# Mutating a minibinder against a DUF2442 protein

The starting design is a 94-residue minibinder that rests a helix and a strand against its target, a DUF2442 domain-containing protein from Bacteroidota. Every structure and binding effect here is a prediction, presumably a sensible guess, but never measured.

Target: MKNNIKIEEVGDINSDYPYLEVFFNDESSPFLEVSIYNEELSFKIYPIRKDIILTNQEWDYINKTANEFLPRALKNEDDYLNWQG

Starting binder: SLEKKLDKLLEKLEKALDKKGKEGKKMKKKLKKALKEAKKDPKKTVKDVIFNYWKVFKEALKVIKGEKITIDFGDLEVEIEGGVIRAKPLNENN

A model of the two together, with the target as the first chain:
């Protein structure tokens, strides 16, 4: 294993889509937010440390999670519209 | 099972909606309908259901704004507060 990070999925009534927050395991503030803007992934980096250092495995985990998240979030909008029939 | 987890989720949300009068009653009906559809795909996780049906849950959160709800599913904790729902993976072995 080993990731020193965790990823939480968040929904906010002020946002049309859910988004992801990425934390170091020992931190209460995220260093990265992954959201959807114009149907693409948008990455917001919070400089909670002088240097943000990730291993290849941590980067792969974030990247895989984000790329799986995008089509699911876009499909969720379509599923809701179909359900409202 | 997904069905049991969704029933638990619905029960917690209904208690909050019951405090919100006519708007709460209307939202309970919508939420029950959405969760009935969600149960048809038992391969989904409770997290998938919440965020697959984000538009419905978003409306529910607007109605119960001001309530604080925490639901423990074992490997996942769902927190609802201040118009925000957060799915927090838990490491049950820690």
């Amino acid at each position: 294993m080993k990731n020193n990070i965790k990823i939480e999925e968040v929904g906010d009534i002020n946002s049309d889509y859910p988004y992801l927050e990425v934390f170091f395991n020992d931190e209460s503030s995220p260093f990265l937010e992954v959201s959807i803007y114009n149907e693409e992934l948008s990455f917001k980096i919070y400089p909670i440390r002088k240097d943000i250092i990730l291993t290849n495995q941590e980067w792969d985990y974030i990247n895989k999670t984000a790329n799986e998240f995008l089509p699911r979030a876009l499909k969720n909008e379509d599923d809701y519209l179909n359900w409202q029939g | 099972s997904l069905e049991k987890k969704l029933d638990k989720l619905l029960e917690k949300l209904e208690k909050a909606l019951d405090k919100k009068g006519k708007e709460g009653k209307k939202m309970k009906k919508k939420l029950k309908k959405a969760l009935k559809e969600a149960k048809k795909d038992p391969k989904k996780t409770v997290k998938d259901v919440i965020f697959n049906y984000w538009k419905v849950f978003k409306e529910a959160l607007k109605v119960i704004k001001g309530e604080k709800i925490t639901i423990d599913f074992g490997d996942l904790e769902v927190e609802i507060e201040g118009g925000v729902i957060r799915a927090k993976p838990l490491n049950e072995n820690n």

Binder strand 3 and the preceding loop form backbone hydrogen bonds with target E9, G11 and I13. On binder helix 3, F51 and W54 settle around target P18, while K58, L61 and K62 gather at target I13. Below, residues belong to the binder unless marked as the target's.

## Round 1: E92F

What does phenylalanine do in the C-terminal tail?

Result: Computed binding barely moves, so the start remains the incumbent. The ring reaches target N25 where glutamate had no lasting partner, while D48 loses its salt bridge to target R72.

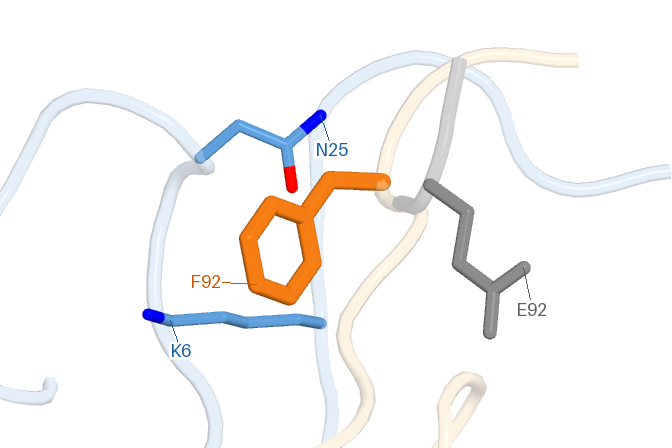
E92F near target K6 and N25, with the old binder overlaid on the new pose (old side chain gray, new orange, target blue). Here and below, any dashes link polar atoms that lie close in one sampled model; a bond that most other predictions lack is treated as absent in the text.

## Round 2: V84M

Does a longer hydrophobic side chain suit strand 3?

Result: The modelled interaction is about the same, and valine stays. Both residues lean on target D12, so methionine's extra reach apparently adds little.

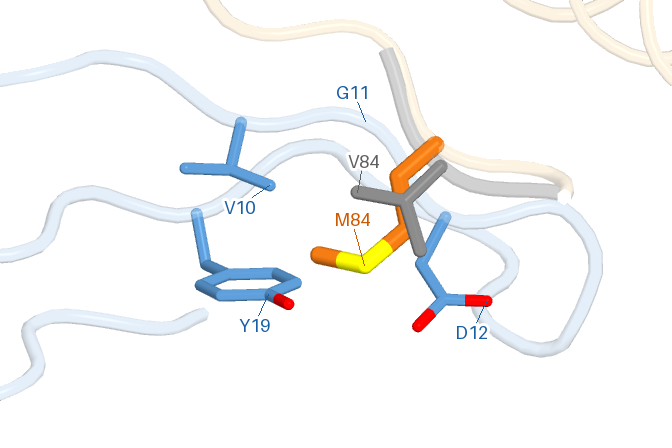
V84M beside target V10, G11, D12 and Y19.

## Round 3: K58H and R86A

What follows from replacing positive charges on helix 3 and strand 3?

Result: Computed binding goes down, and both mutations are dropped. H58 stays against target I13 and hydrogen-bonds to its backbone, but loses lysine's bonds to target S15 and D16. A86 gives up salt bridges to target E8 and E21. Either loss could matter on this acidic surface.

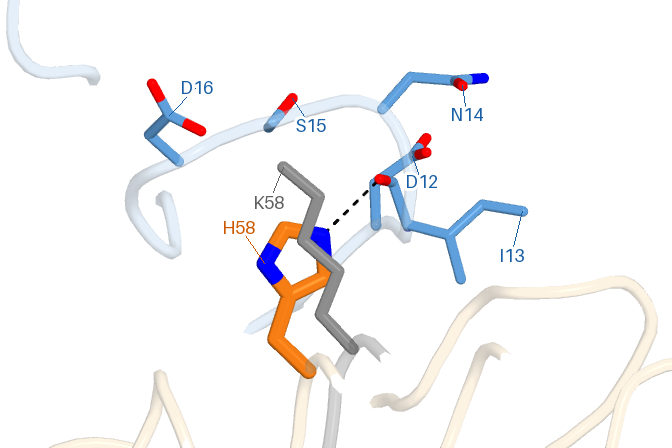
K58H with target I13, S15 and D16.

## Round 4: K30V and R86K

How does valine on helix 2 combine with lysine on strand 3?

Result: Predicted binding holds level, and neither is kept. K86 touches target V10 but lacks arginine's salt bridges. Position 30, previously free, now meets target Y80, W83 and Q84, which may compensate.

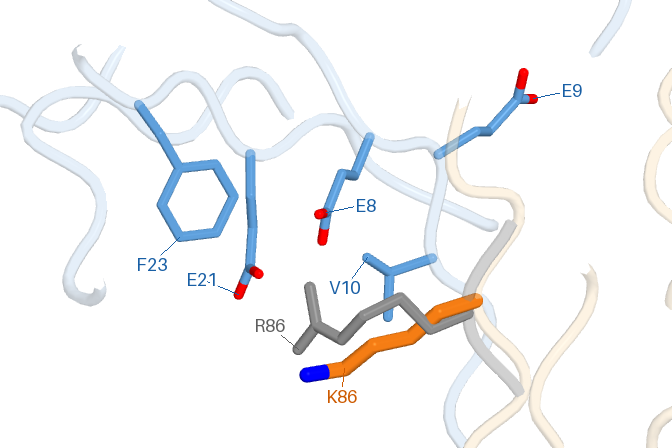
R86K with target E8, V10 and E21.

## Round 5: A16L and P42S

Do a bulkier residue in helix 1 and a more flexible loop matter?

Result: The modelled interaction is essentially unchanged, so the incumbent stands. Neither position holds on to the target before or after.

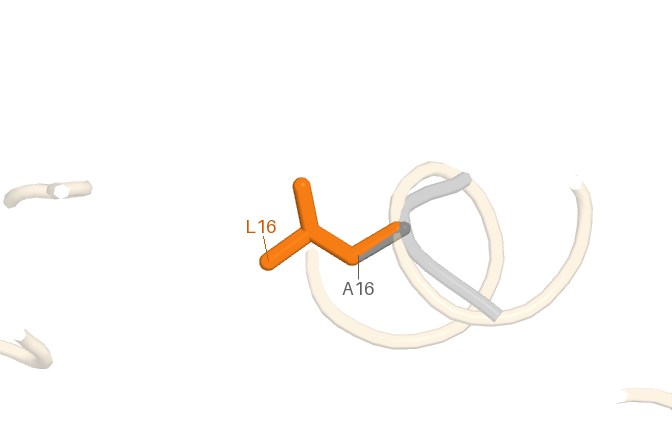
A16L, with no target residue near enough to draw.

## Round 6: N52K

What happens when helix 3 gains a lysine?

Result: The modelled interaction gets stronger, and N52K joins the incumbent. Asparagine only grazed target R72 and N76. Lysine lies against target N76 and forms a salt bridge with target D79, so its length and charge probably both contribute. Nearby, Y53 picks up target W83, while D48 loses its bridge to target R72.

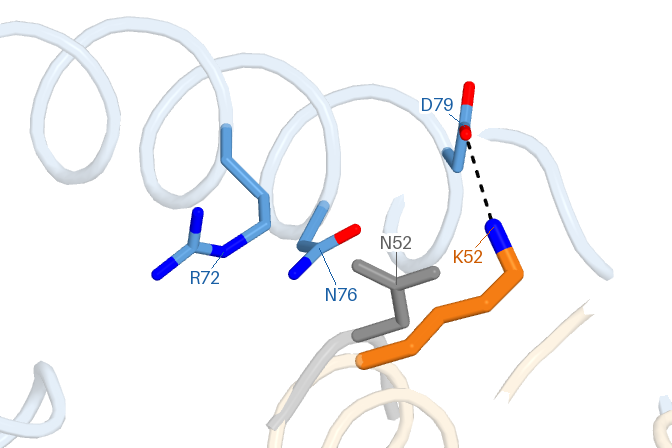
N52K with target R72, N76 and D79.

## Round 7: K47F, I85L and A87Q

What about an aromatic on helix 3 and reshaped side chains on strand 3?

Result: Computed binding goes down sharply, and all three are discarded. Q87 loses alanine's backbone hydrogen bond to target E9. L85 keeps its backbone bond to target G11 but no longer nestles against it, and F47 finds no stable partner. Disturbed strand pairing is a plausible cause, though no mutation is isolated.

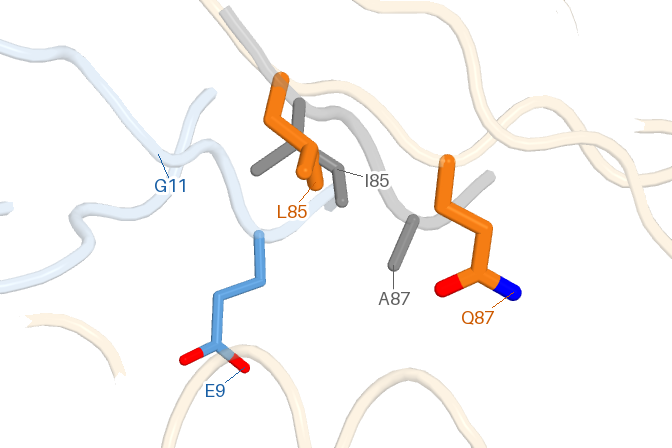
I85L and A87Q beside target E9 and G11.

## Round 8: E92F

Does the tail phenylalanine behave differently with K52 present?

Result: Predicted binding stays much the same, as does the incumbent's tail, which keeps E92. Glutamate skims target I5, K6, N25 and Y61, and the ring settles on none of them.

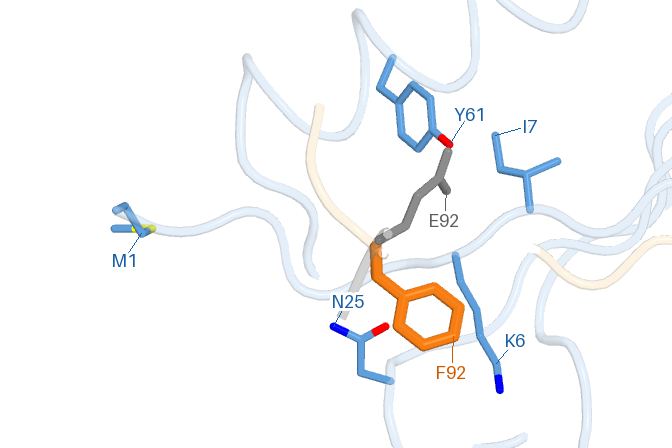
E92F with target K6, N25 and Y61.

## Round 9: K52N and V84K

Can lysine move from helix 3 to strand 3?

Result: The swap is expected to hurt and is rejected. N52 hydrogen-bonds to target N76 but forfeits the bridge to target D79. K84 touches target V10 and D12 without forming a salt bridge. Given round 6, the reversion is the likelier cause.

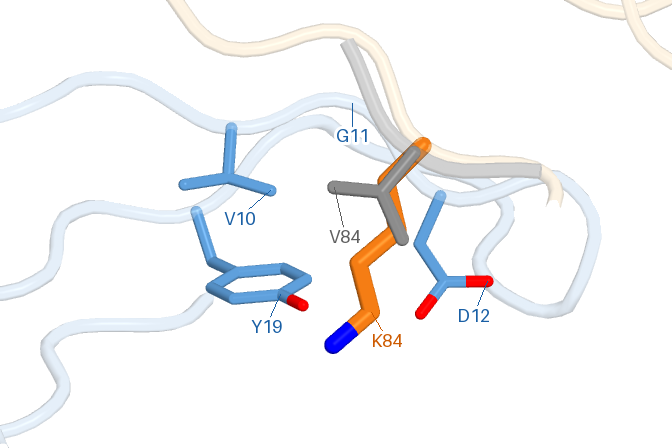
V84K beside target V10, G11, D12 and Y19.

## Round 10: L2K

Does a charge at the start of helix 1 register?

Result: Computed binding is steady, and L2 stays. Neither leucine nor lysine engages the target here.

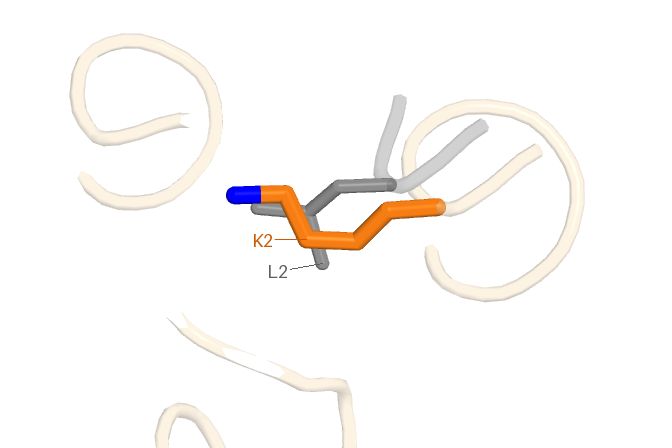
L2K, with no target residue within drawing range.

## Round 11: D48R and V84T

How do a charge reversal on helix 3 and a hydroxyl on strand 3 fare?

Result: Computed binding goes up, and both mutations are carried forward. Threonine, similar in shape to valine, turns a simple contact with target D12 into a hydrogen bond. Where D48 had become idle, R48 lies against target R72 despite their like charges. The credit cannot be divided between the two.

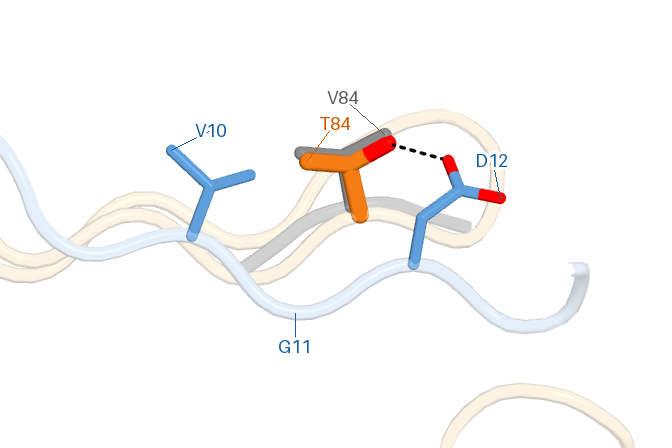
V84T beside target V10, G11 and D12.

## Round 12: K20Y and E92F

What do aromatics in helix 1 and the tail bring?

Result: The modelled interaction hardly shifts, and neither is adopted. Position 20 stays off the target, while position 92 trades a faint brush with target M1 and N3 for one with target K2.

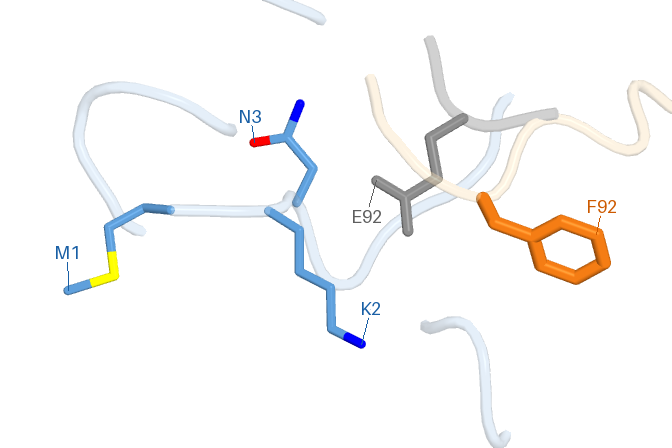
E92F near target M1, K2 and N3.

## Round 13: N93F

What about phenylalanine one step further along the tail?

Result: It is expected to make little difference, and the incumbent stands. Asparagine glances off target M1, and the ring makes only similarly slight contact with target K2.

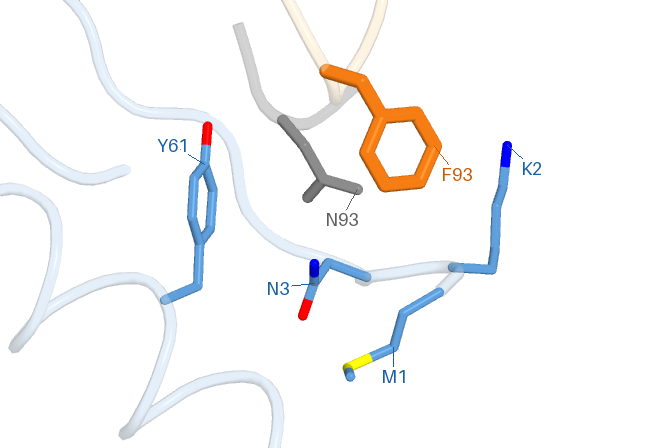
N93F with target M1, K2, N3 and Y61.

## Round 14: G24L, V46S and K52N

How does leucine in helix 2 combine with serine and asparagine in helix 3?

Result: The modelled interaction gets much weaker, and the set is dropped. N52 again exchanges the bridge to target D79 for a hydrogen bond to target N76. Positions 24 and 46 remain outside the interface, so contacts alone do not explain the size of the fall. The binder's own fold may suffer.

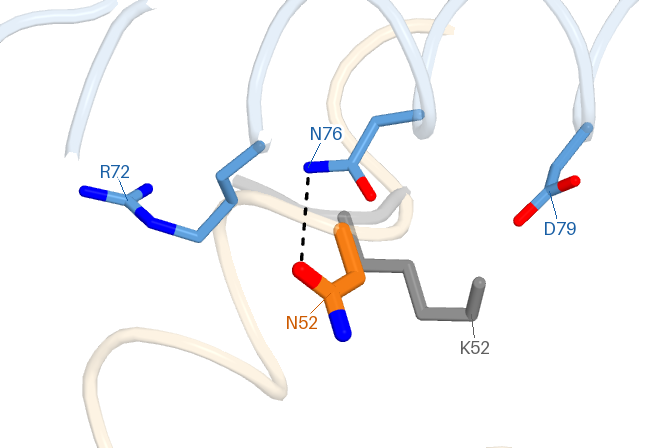
K52N with target R72, N76 and D79.

## Round 15: V56I, K58H and N94Q

What comes of altering helix 3 along with the last residue?

Result: Computed binding goes far down, so none is kept. As in round 3, H58 loses the hydrogen bond to target S15 and the salt bridge to target D16, making this shorter, mostly neutral residue a suspect. However, I56 also lets go of target Y80 while retaining target W83. Position 94 stays unengaged.

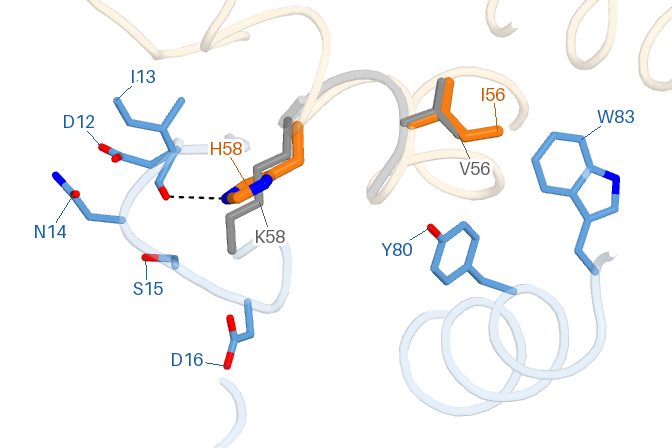
K58H and V56I with target I13, S15, D16, Y80 and W83.

## Round 16: E92F

What does E92F do alone on the current incumbent?

Result: Predicted binding is flat, and glutamate stays. Its light touch on target M1 and N3 disappears, and the ring finds no replacement.

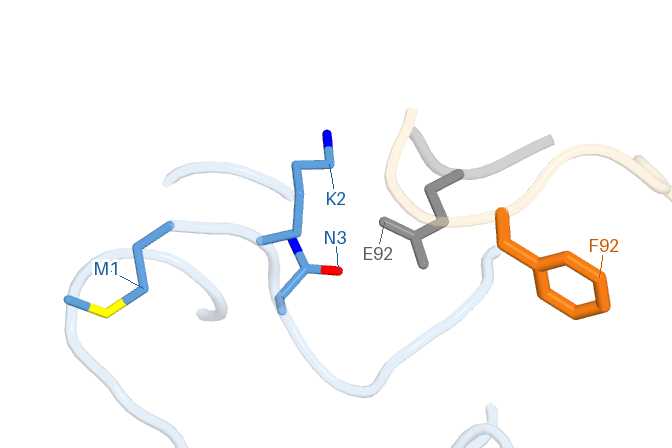
E92F near target M1, K2 and N3.

## Round 17: R48L, K62R and K88R

Does redistributing arginines across helix 3 and strand 3 matter?

Result: The modelled interaction is comparable, and the incumbent holds. R62 adds a hydrogen bond to the backbone of target I13, and R88 a salt bridge to target E8. L48 still rests on target R72, now without the charge conflict. These favorable-looking contacts leave the flat outcome unexplained.

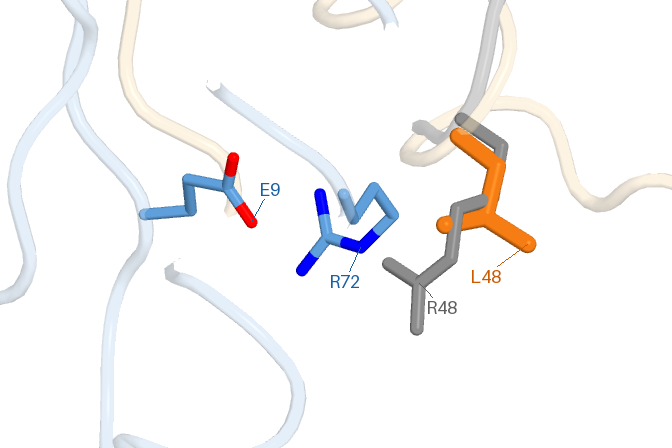
R48L with target E9 and R72.

## Round 18: K62I, E92F and N93F

What happens with isoleucine on helix 3 and both tail phenylalanines together?

Result: Computed binding goes up, and all three enter the incumbent. I62 sits on target I13, as lysine did. The tail, previously just skimming the target, now docks. F92 lies against target I5, K6 and N25, while F93 meets target I5, Q57, E58 and Y61 and forms a backbone hydrogen bond with target I5. Neither ring helped alone, so they may cooperate, though K62I could also contribute.

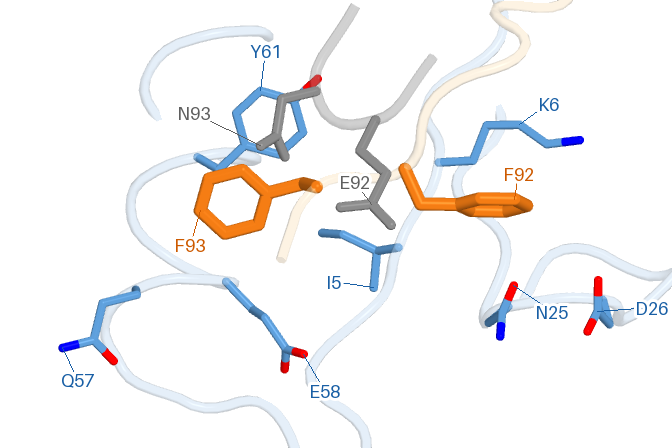
E92F and N93F with target I5, K6, N25, Q57, E58 and Y61, the old binder overlaid on the new pose.

## The final design: D48R, N52K, K62I, V84T, E92F and N93F

The round 18 design is the best overall, with a confidently predicted interface and a far stronger modelled interaction than the start.

Final binder: SLEKKLDKLLEKLEKALDKKGKEGKKMKKKLKKALKEAKKDPKKTVKRVIFKYWKVFKEALIVIKGEKITIDFGDLEVEIEGGTIRAKPLNFFN

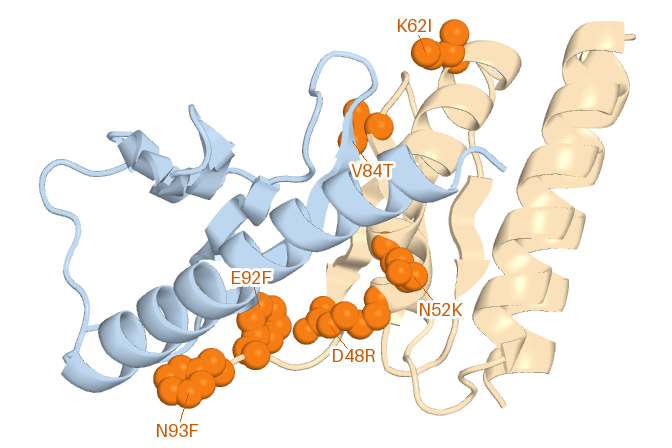
The final complex, with the target pale blue, the binder pale orange and mutated side chains as orange spheres.

## What this target wants

The predictions favor a binder strand paired with the backbone of target E9 to I13, keeping I85 and a small A87. Threonine at 84 offers target D12 a hydrogen bond, although its gain comes jointly with D48R. R86 pairs with target E8 and E21, but lysine is tolerated there alongside K30V.

On helix 3, the favored design keeps aromatic F51 and W54 around target P18, and hydrophobic L61 and I62 on target I13. The clearest preference is for lysine at 52, reaching target D79, with less direct support for lysine at 58, reaching target D16. Position 48 appears to accept arginine or leucine against target R72. In the tail, phenylalanines at 92 and 93 are favored as a pair, in company with I62.

The predictions argue against asparagine at 52, combinations containing histidine at 58, and changes that loosen the strand pairing. A lone tail aromatic, or a mutation away from the interface, is expected to add little.